# Mutating a minibinder against an Aquimarina intermedia methyltransferase

The starting design was a 73-residue minibinder that laid two strands and a helix against a methyltransferase family protein from Aquimarina intermedia, possibly a single domain of it. All structures and outcomes were computed, and none was confirmed by experiment.

Target sequence: MHYQAKEINAHFVSDNDISFQLYDGKHIPFSDHSFETIMTVNTIYFWQNPKTYLSELCRVLRPNGNFILTFATKKFMKGLSFAKHGFTLYELEDVKKLIKTTGFTISETKELEEVVQSKDGSMVHREFVVVKLLK

Starting binder: QNSDGLWLVIQPSPSSAFSDEDATEEDIEEYEEARESDDEIARPVMKMYGFDVKIKRPKVEAEPGELFLFVIR

Predicted starting complex, target first:
Amino acid sequence: MHYQAKEINAHFVSDNDISFQLYDGKHIPFSDHSFETIMTVNTIYFWQNPKTYLSELCRVLRPNGNFILTFATKKFMKGLSFAKHGFTLYELEDVKKLIKTTGFTISETKELEEVVQSKDGSMVHREFVVVKLLK
Amino acid sequence: QNSDGLWLVIQPSPSSAFSDEDATEEDIEEYEEARESDDEIARPVMKMYGFDVKIKRPKVEAEPGELFLFVIR
Repeated sequence: MHYQAKEINAHFVSDNDISFQLYDGKHIPFSDHSFETIMTVNTIYFWQNPKTYLSELCRVLRPNGNFILTFATKKFMKGLSFAKHGFTLYELEDVKKLIKTTGFTISETKELEEVVQSKDGSMVHREFVVVKLLK
Repeated sequence: QNSDGLWLVIQPSPSSAFSDEDATEEDIEEYEEARESDDEIARPVMKMYGFDVKIKRPKVEAEPGELFLFVIR
């Protein structure tokens, strides 16, 4: 009879249609050439086989598509206690060397900084890099 | 909004790290807090390339090694 207020809930509606799933970090569960743009954020430390994973990203990316790789460099990450185990850390030059072994080319690189306030009120600088790759 | 088609955004889960047993409770907590800020990094980067959306991470349990995939239209 009365449906639980399943009205179009304005509190959760975005301007875009966003869907979500989990996956095992290996085979991306989409067809070849599915996406115009792929972005990864802070995942590079956990890529088990970087060249194989980059090939998988290339597979699902459309021709002339973009891959945007976002990560914090080894210089920054070495100062974080949680990054001491289970992380593979990269300087930008390590990433460039890896990319040369793939079908991607680097279109641009941006070095960015964010300043966030920690719980004790102090300001923390977070450094990260954005690398735009072309297929 | 999005003029160029589909985006795939890939982010780590809380379970992406700490497959070895050396992590302290403090390390795990700090890692999880850092992952909560990944959306704060993702949004301005997407905006630089013409795509302004807000991703809200679902509260789900991930198996070790799993990553979050977001498809944005």

The binder's first strand formed backbone hydrogen bonds along target T37 to V41, and its second did so along D17 to Y23. Its helix ran from target F82 past R126 and F128 to I68. Below, mutated residues belong to the binder, and the residues they touch belong to the target.

## 1. L6P, S16A and A34F

Loop residues L6 and S16 lay against target F35 and F46 respectively, and A34 in the helix touched F82. According to the model, these mutations probably enhanced recognition, and all were carried forward.

P6 added R62 but lost a backbone hydrogen bond to T37, while A16 stayed on F46. F34 reached N42, M77, F82 and R126, so its ring may have filled space that alanine left empty.

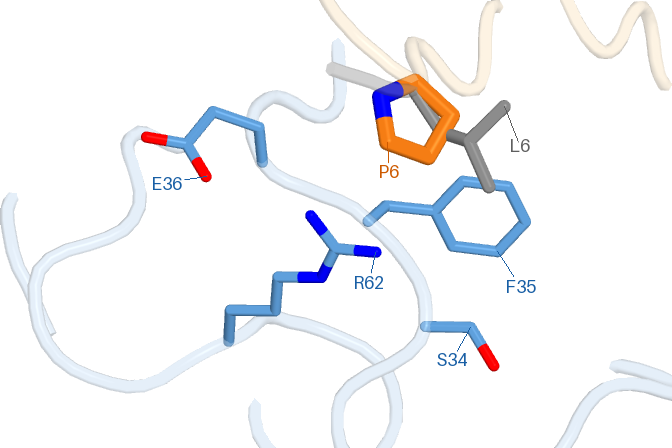
L6P beside target F35, E36 and R62, with the old side chain gray, the new one orange and target residues blue. Only one of the repeated predictions is pictured each time, with dashes for its possible hydrogen bonds; the discussion ignores those that don't recur across predictions.

## 2. L8Y, P12M and L67F

L8 rested against target F35 and I38, P12 against N42, and L67 against Y23, G25 and T43. Relative to the best design so far, predicted binding deteriorated.

F67 added F46, but M12 made only glancing contact. Y8 lost both hydrophobic partners and its backbone bonds to T37 and M39, suggesting that tyrosine was too bulky for the paired strands.

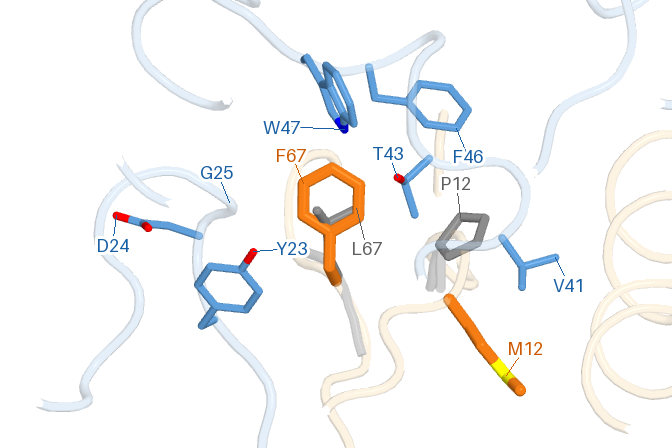
L67F and P12M with target Y23, G25, V41, T43 and F46.

## 3. W7N, L8Y and Y49V

W7 covered target T37, M39 and I68, beside L8 on F35 and I38. Y49 touched I68 and K132 and hydrogen-bonded to E108. The computed effect on binding was strongly negative.

N7 and Y8 only grazed the target, and V49 lost E108 and K132. Removing two large rings while disturbing the strand pairing probably compounded the damage.

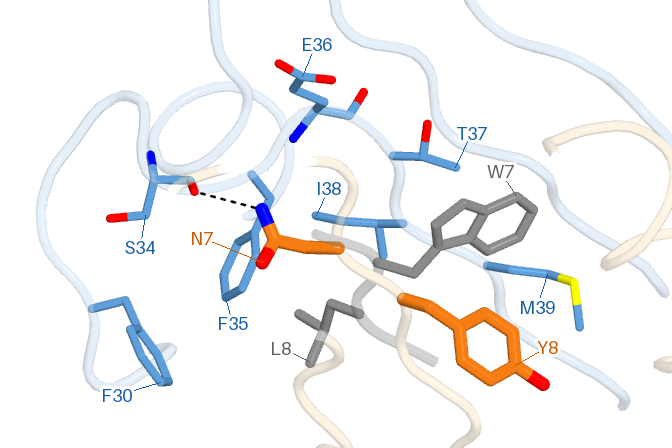
L8Y and W7N near target F35, T37, I38 and M39.

## 4. S13W, E36Q and F68D

S13 and E36 merely brushed target L22 and K119 respectively, while F68 lay across F20 and L22. For this variant, the predicted strength of binding shrank.

W13 and Q36 found no stable partner, and D68 kept only F20. A short, charged side chain was probably a poor cover for this hydrophobic patch.

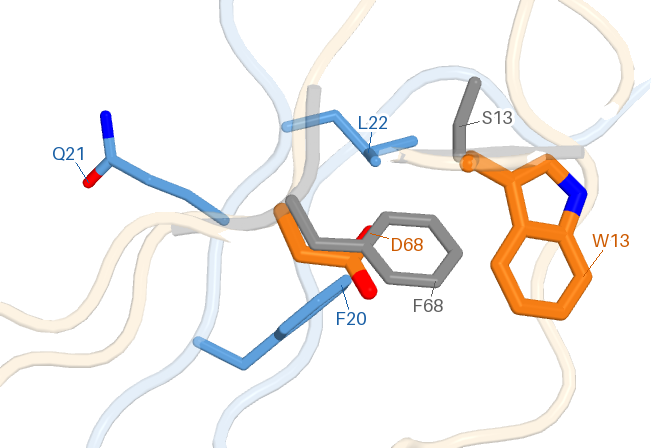
F68D and S13W near target F20, Q21 and L22.

## 5. G5S, P58Q and F70V

G5 skimmed target E36 and R62, P58 touched F20, and F70 spanned I18 and F20. The model suggested that these mutations impaired recognition.

S5 remained peripheral and Q58 kept F20, but V70 no longer reached I18. Valine may have been too small to cover this face of the target strand.

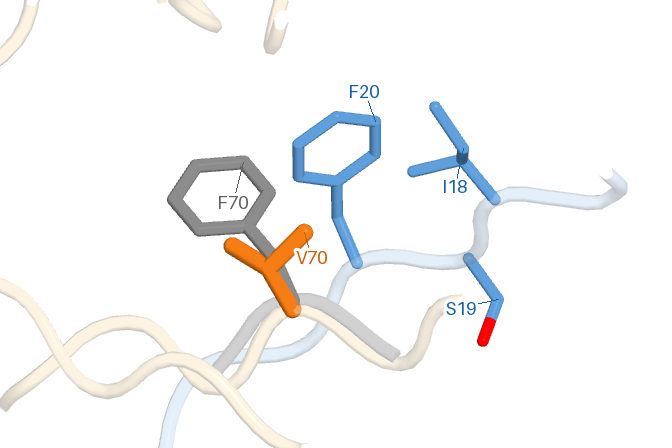
F70V with target I18, S19 and F20.

## 6. E30D, I41E and P58V

E30 hydrogen-bonded to target S81 and touched F82, I41 sat against V41 and F128, and P58 met F20. Modelled binding fell below that of the best design so far.

The shorter D30 lost the hydrogen bond, and V58 left F20. E41 gained a salt bridge to R126 but lost V41 and approached E114, whose like charge may have offset the gain.

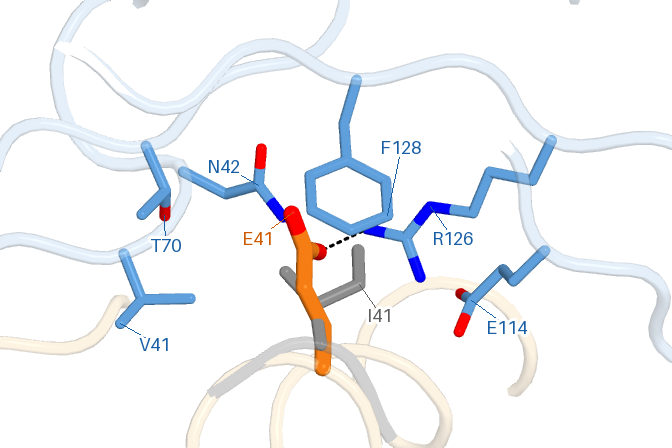
I41E among target V41, E114, R126 and F128.

## 7. P6L, A16S and F68Y

P6 touched target F35 and R62, A16 touched F46, and F68 covered F20 and L22. The computed outcome for binding was essentially flat, and the mutations were not kept.

L6 and S16 recovered their starting contacts, and Y68 held both partners, apparently because it retained an aromatic ring. That the two reversions were tolerated pointed to A34F as the likely source of the first variant's gain.

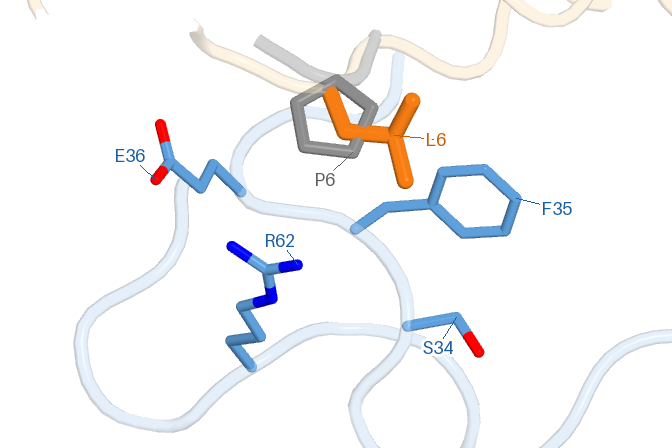
P6L beside target F35, E36 and R62.

## 8. F18V, Y49V and I72M

F18 leaned on target F82, Y49 engaged I68, E108 and K132, and I72 touched I18. This variant's predicted binding strength dropped sharply.

M72 kept I18, but V18 had no lasting contact and V49 retained only I68. Both variants containing Y49V fared very poorly, suggesting a need for a long aromatic side chain there, although neither tested it alone.

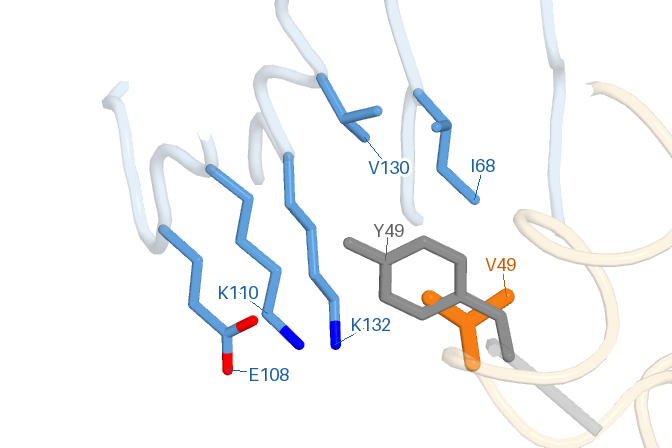
Y49V with target I68, E108 and K132.

## 9. L8I, I41F and L67V

L8 lay against target F35 and I38, I41 against V41 and F128, and L67 against Y23, G25 and T43. In the model, these mutations probably weakened recognition.

I8 preserved the strand pairing and added F30, F41 added T70, E114 and R126, and V67 lost T43. With contacts mostly gained, they offered no clear explanation for the decline.

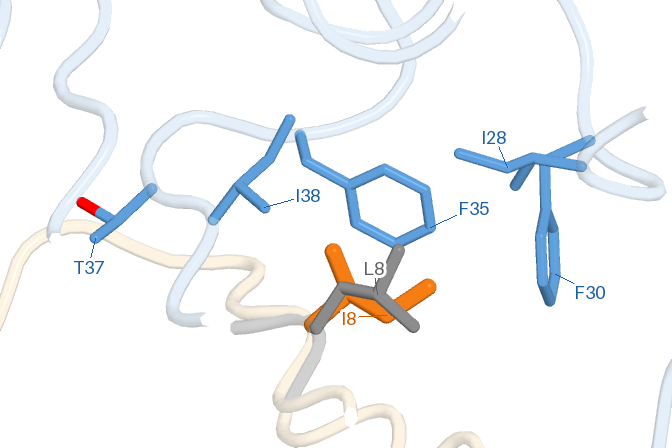
L8I among target F30, F35, T37 and I38.

## 10. P6N, F34D and I41W

P6 touched target F35 and R62, F34 nestled among N42, M77, F82 and R126, and I41 met V41 and F128. Compared with the best design so far, predicted binding deteriorated greatly.

N6 lost R62 but gained a backbone bond to T37, and W41 exchanged V41 for R126. D34 formed a salt bridge with R126 while losing N42 and M77, probably poor compensation for the missing ring.

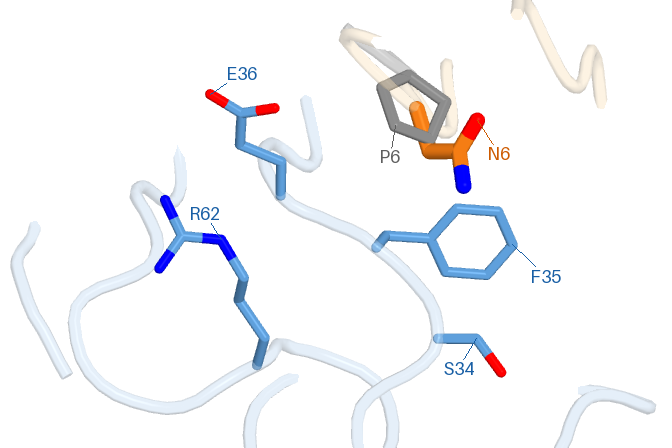
P6N beside target F35, E36 and R62.

## 11. Q1E, D38E and R73K

Q1 grazed target K132, D38 touched V41 and hydrogen-bonded to N42, and R73 paired with the backbone of D17. The computed effect on binding was negative.

E1 had no consistent partner, E38 lost the N42 bond, and K73 lost its backbone pairing. Both D38E and R73K conserved charge, so side-chain length and shape may have mattered more.

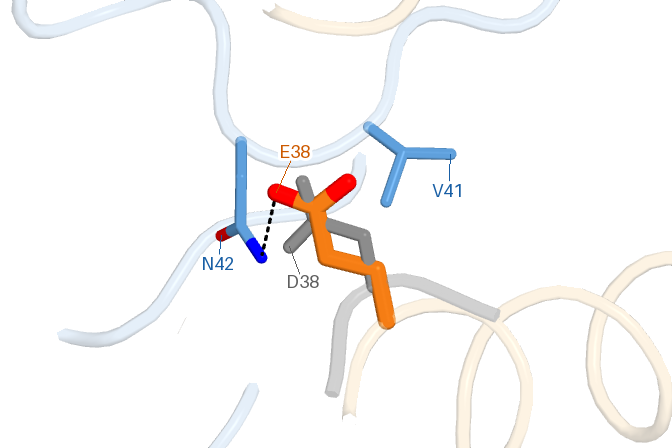
D38E with target V41 and N42.

## 12. W7F, D27S and E30T

W7 covered target T37, M39 and I68, while D27 and E30 each touched F82 and hydrogen-bonded to S81. For this variant, the expected strength of binding fell steeply.

F7 no longer reached I68, and S27 and T30 stayed on F82 without bonding to S81. Each replacement was smaller, so lost reach may have cost the binder at both sites.

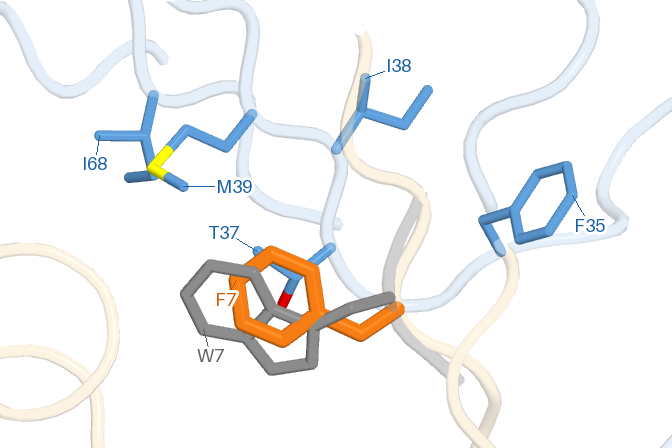
W7F near target T37, M39 and I68.

## 13. D27G, Y49F and R73M

D27 hydrogen-bonded to target S81 beside F82, Y49 to E108 beside I68 and K132, and R73 to the backbone of D17. The model indicated that these mutations probably impaired recognition.

M73 kept its pairing, but G27 lost the S81 bond. F49 held I68 and K132 and added V130, yet lacked the hydroxyl for E108. Either missing hydrogen bond could have contributed.

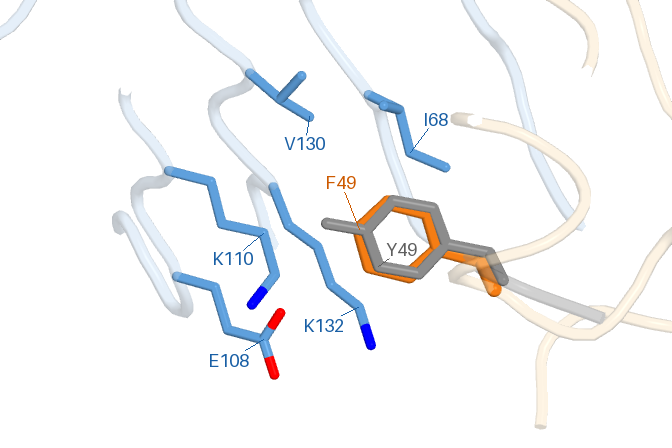
Y49F among target I68, E108, V130 and K132.

## 14. E36Q, S37E and F68R

E36 and S37 lightly touched target K119 and R126 respectively, and F68 covered F20 and L22. Against the best design so far, modelled binding declined.

Q36 made no lasting contact, while E37 reached V116 and formed a salt bridge with R126. R68 lost L22, as aspartate had, again suggesting that charge suited this patch poorly.

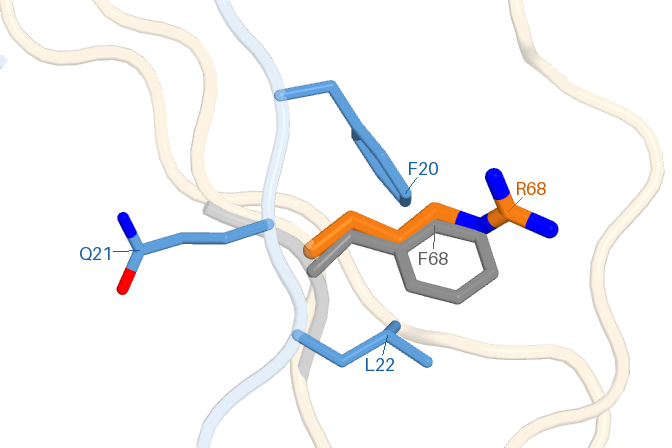
F68R with target F20, Q21 and L22.

## 15. Q11L, A17P and S37R

Q11 brushed target V41 and T43, A17 touched F46 and F87, and S37 skimmed R126. The computed outcome for binding was positive, and all three mutations were carried forward.

L11 settled against V41, while P17 kept only F87. R37 stretched along V116 and R126 and formed a salt bridge with E114. That pairing and the added hydrophobic contact plausibly outweighed several lost contacts with F46, though no mutation was tested alone.

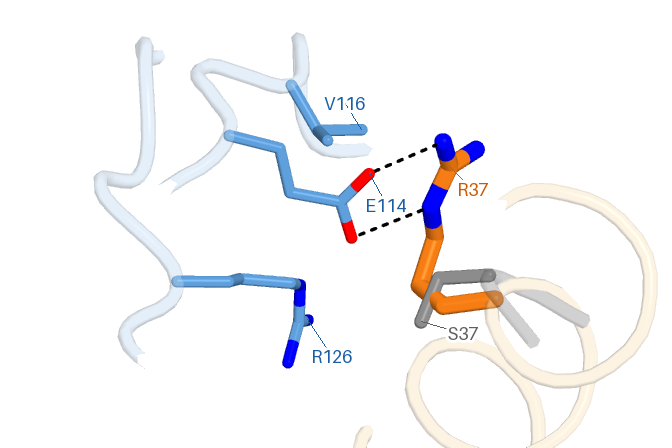
S37R with target E114, V116 and R126.

## 16. W7H, P17A and K54M

W7 now rested on target T37 and M39, P17 touched F87, and K54 grazed I18. For this variant, the predicted strength of binding decreased.

A17 regained F46, and M54 remained marginal. H7 hydrogen-bonded to T37 but lost M39. Like asparagine and phenylalanine before it, histidine probably covered too little surface to replace tryptophan.

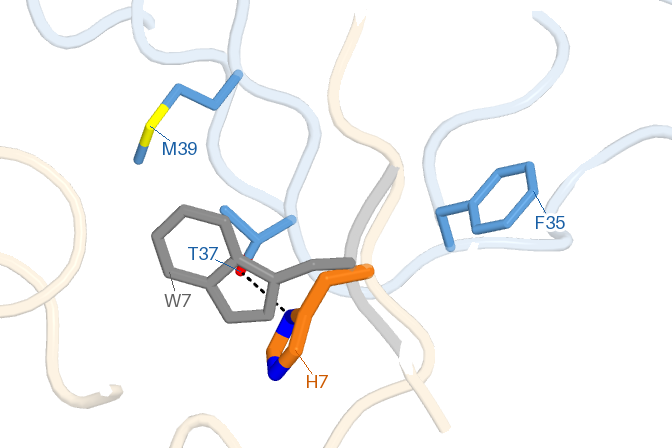
W7H near target F35, T37 and M39.

## What the target wants from a binder

The best design overall was variant 15, which differed from the start by L6P, Q11L, S16A, A17P, A34F and S37R. Its interface was modelled with confidence, and it was predicted to bind better than the starting design.

Final binder: QNSDGPWLVILPSPSAPFSDEDATEEDIEEYEEFRERDDEIARPVMKMYGFDVKIKRPKVEAEPGELFLFVIR

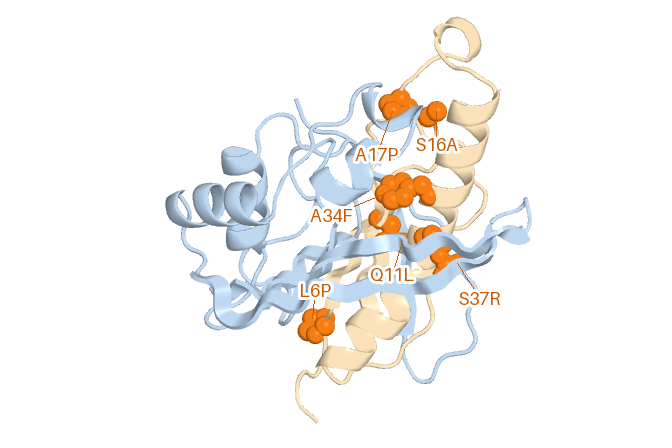
The final complex, with the target pale blue, the binder pale orange and side chains that differ from the start as orange spheres.

Because mutations came in groups, each preference is an inference. The predictions favored two backbone-paired binder strands with hydrophobic side chains: W7 over target T37 and M39, L8 against F35 and I38, L11 against V41, and aromatic rings at binder positions 68 and 70 around target F20.

In the binder's helix, they favored F34 against target M77 and F82, the compact I41 against V41 and F128, and Y49 beside I68 with its hydroxyl toward E108. The favored polar side chains matched their partners' charge or spacing: binder D27 and E30 with target S81, R37 with E114, and D38 with N42.

The predictions argued against shrinking binder W7, F18, Y49 or F70, placing tyrosine at position 8, enlarging I41, or putting charges at positions 34, 41 and 68. No variant whose mutated residue gained a salt bridge at the expense of hydrophobic contact was predicted to bind better.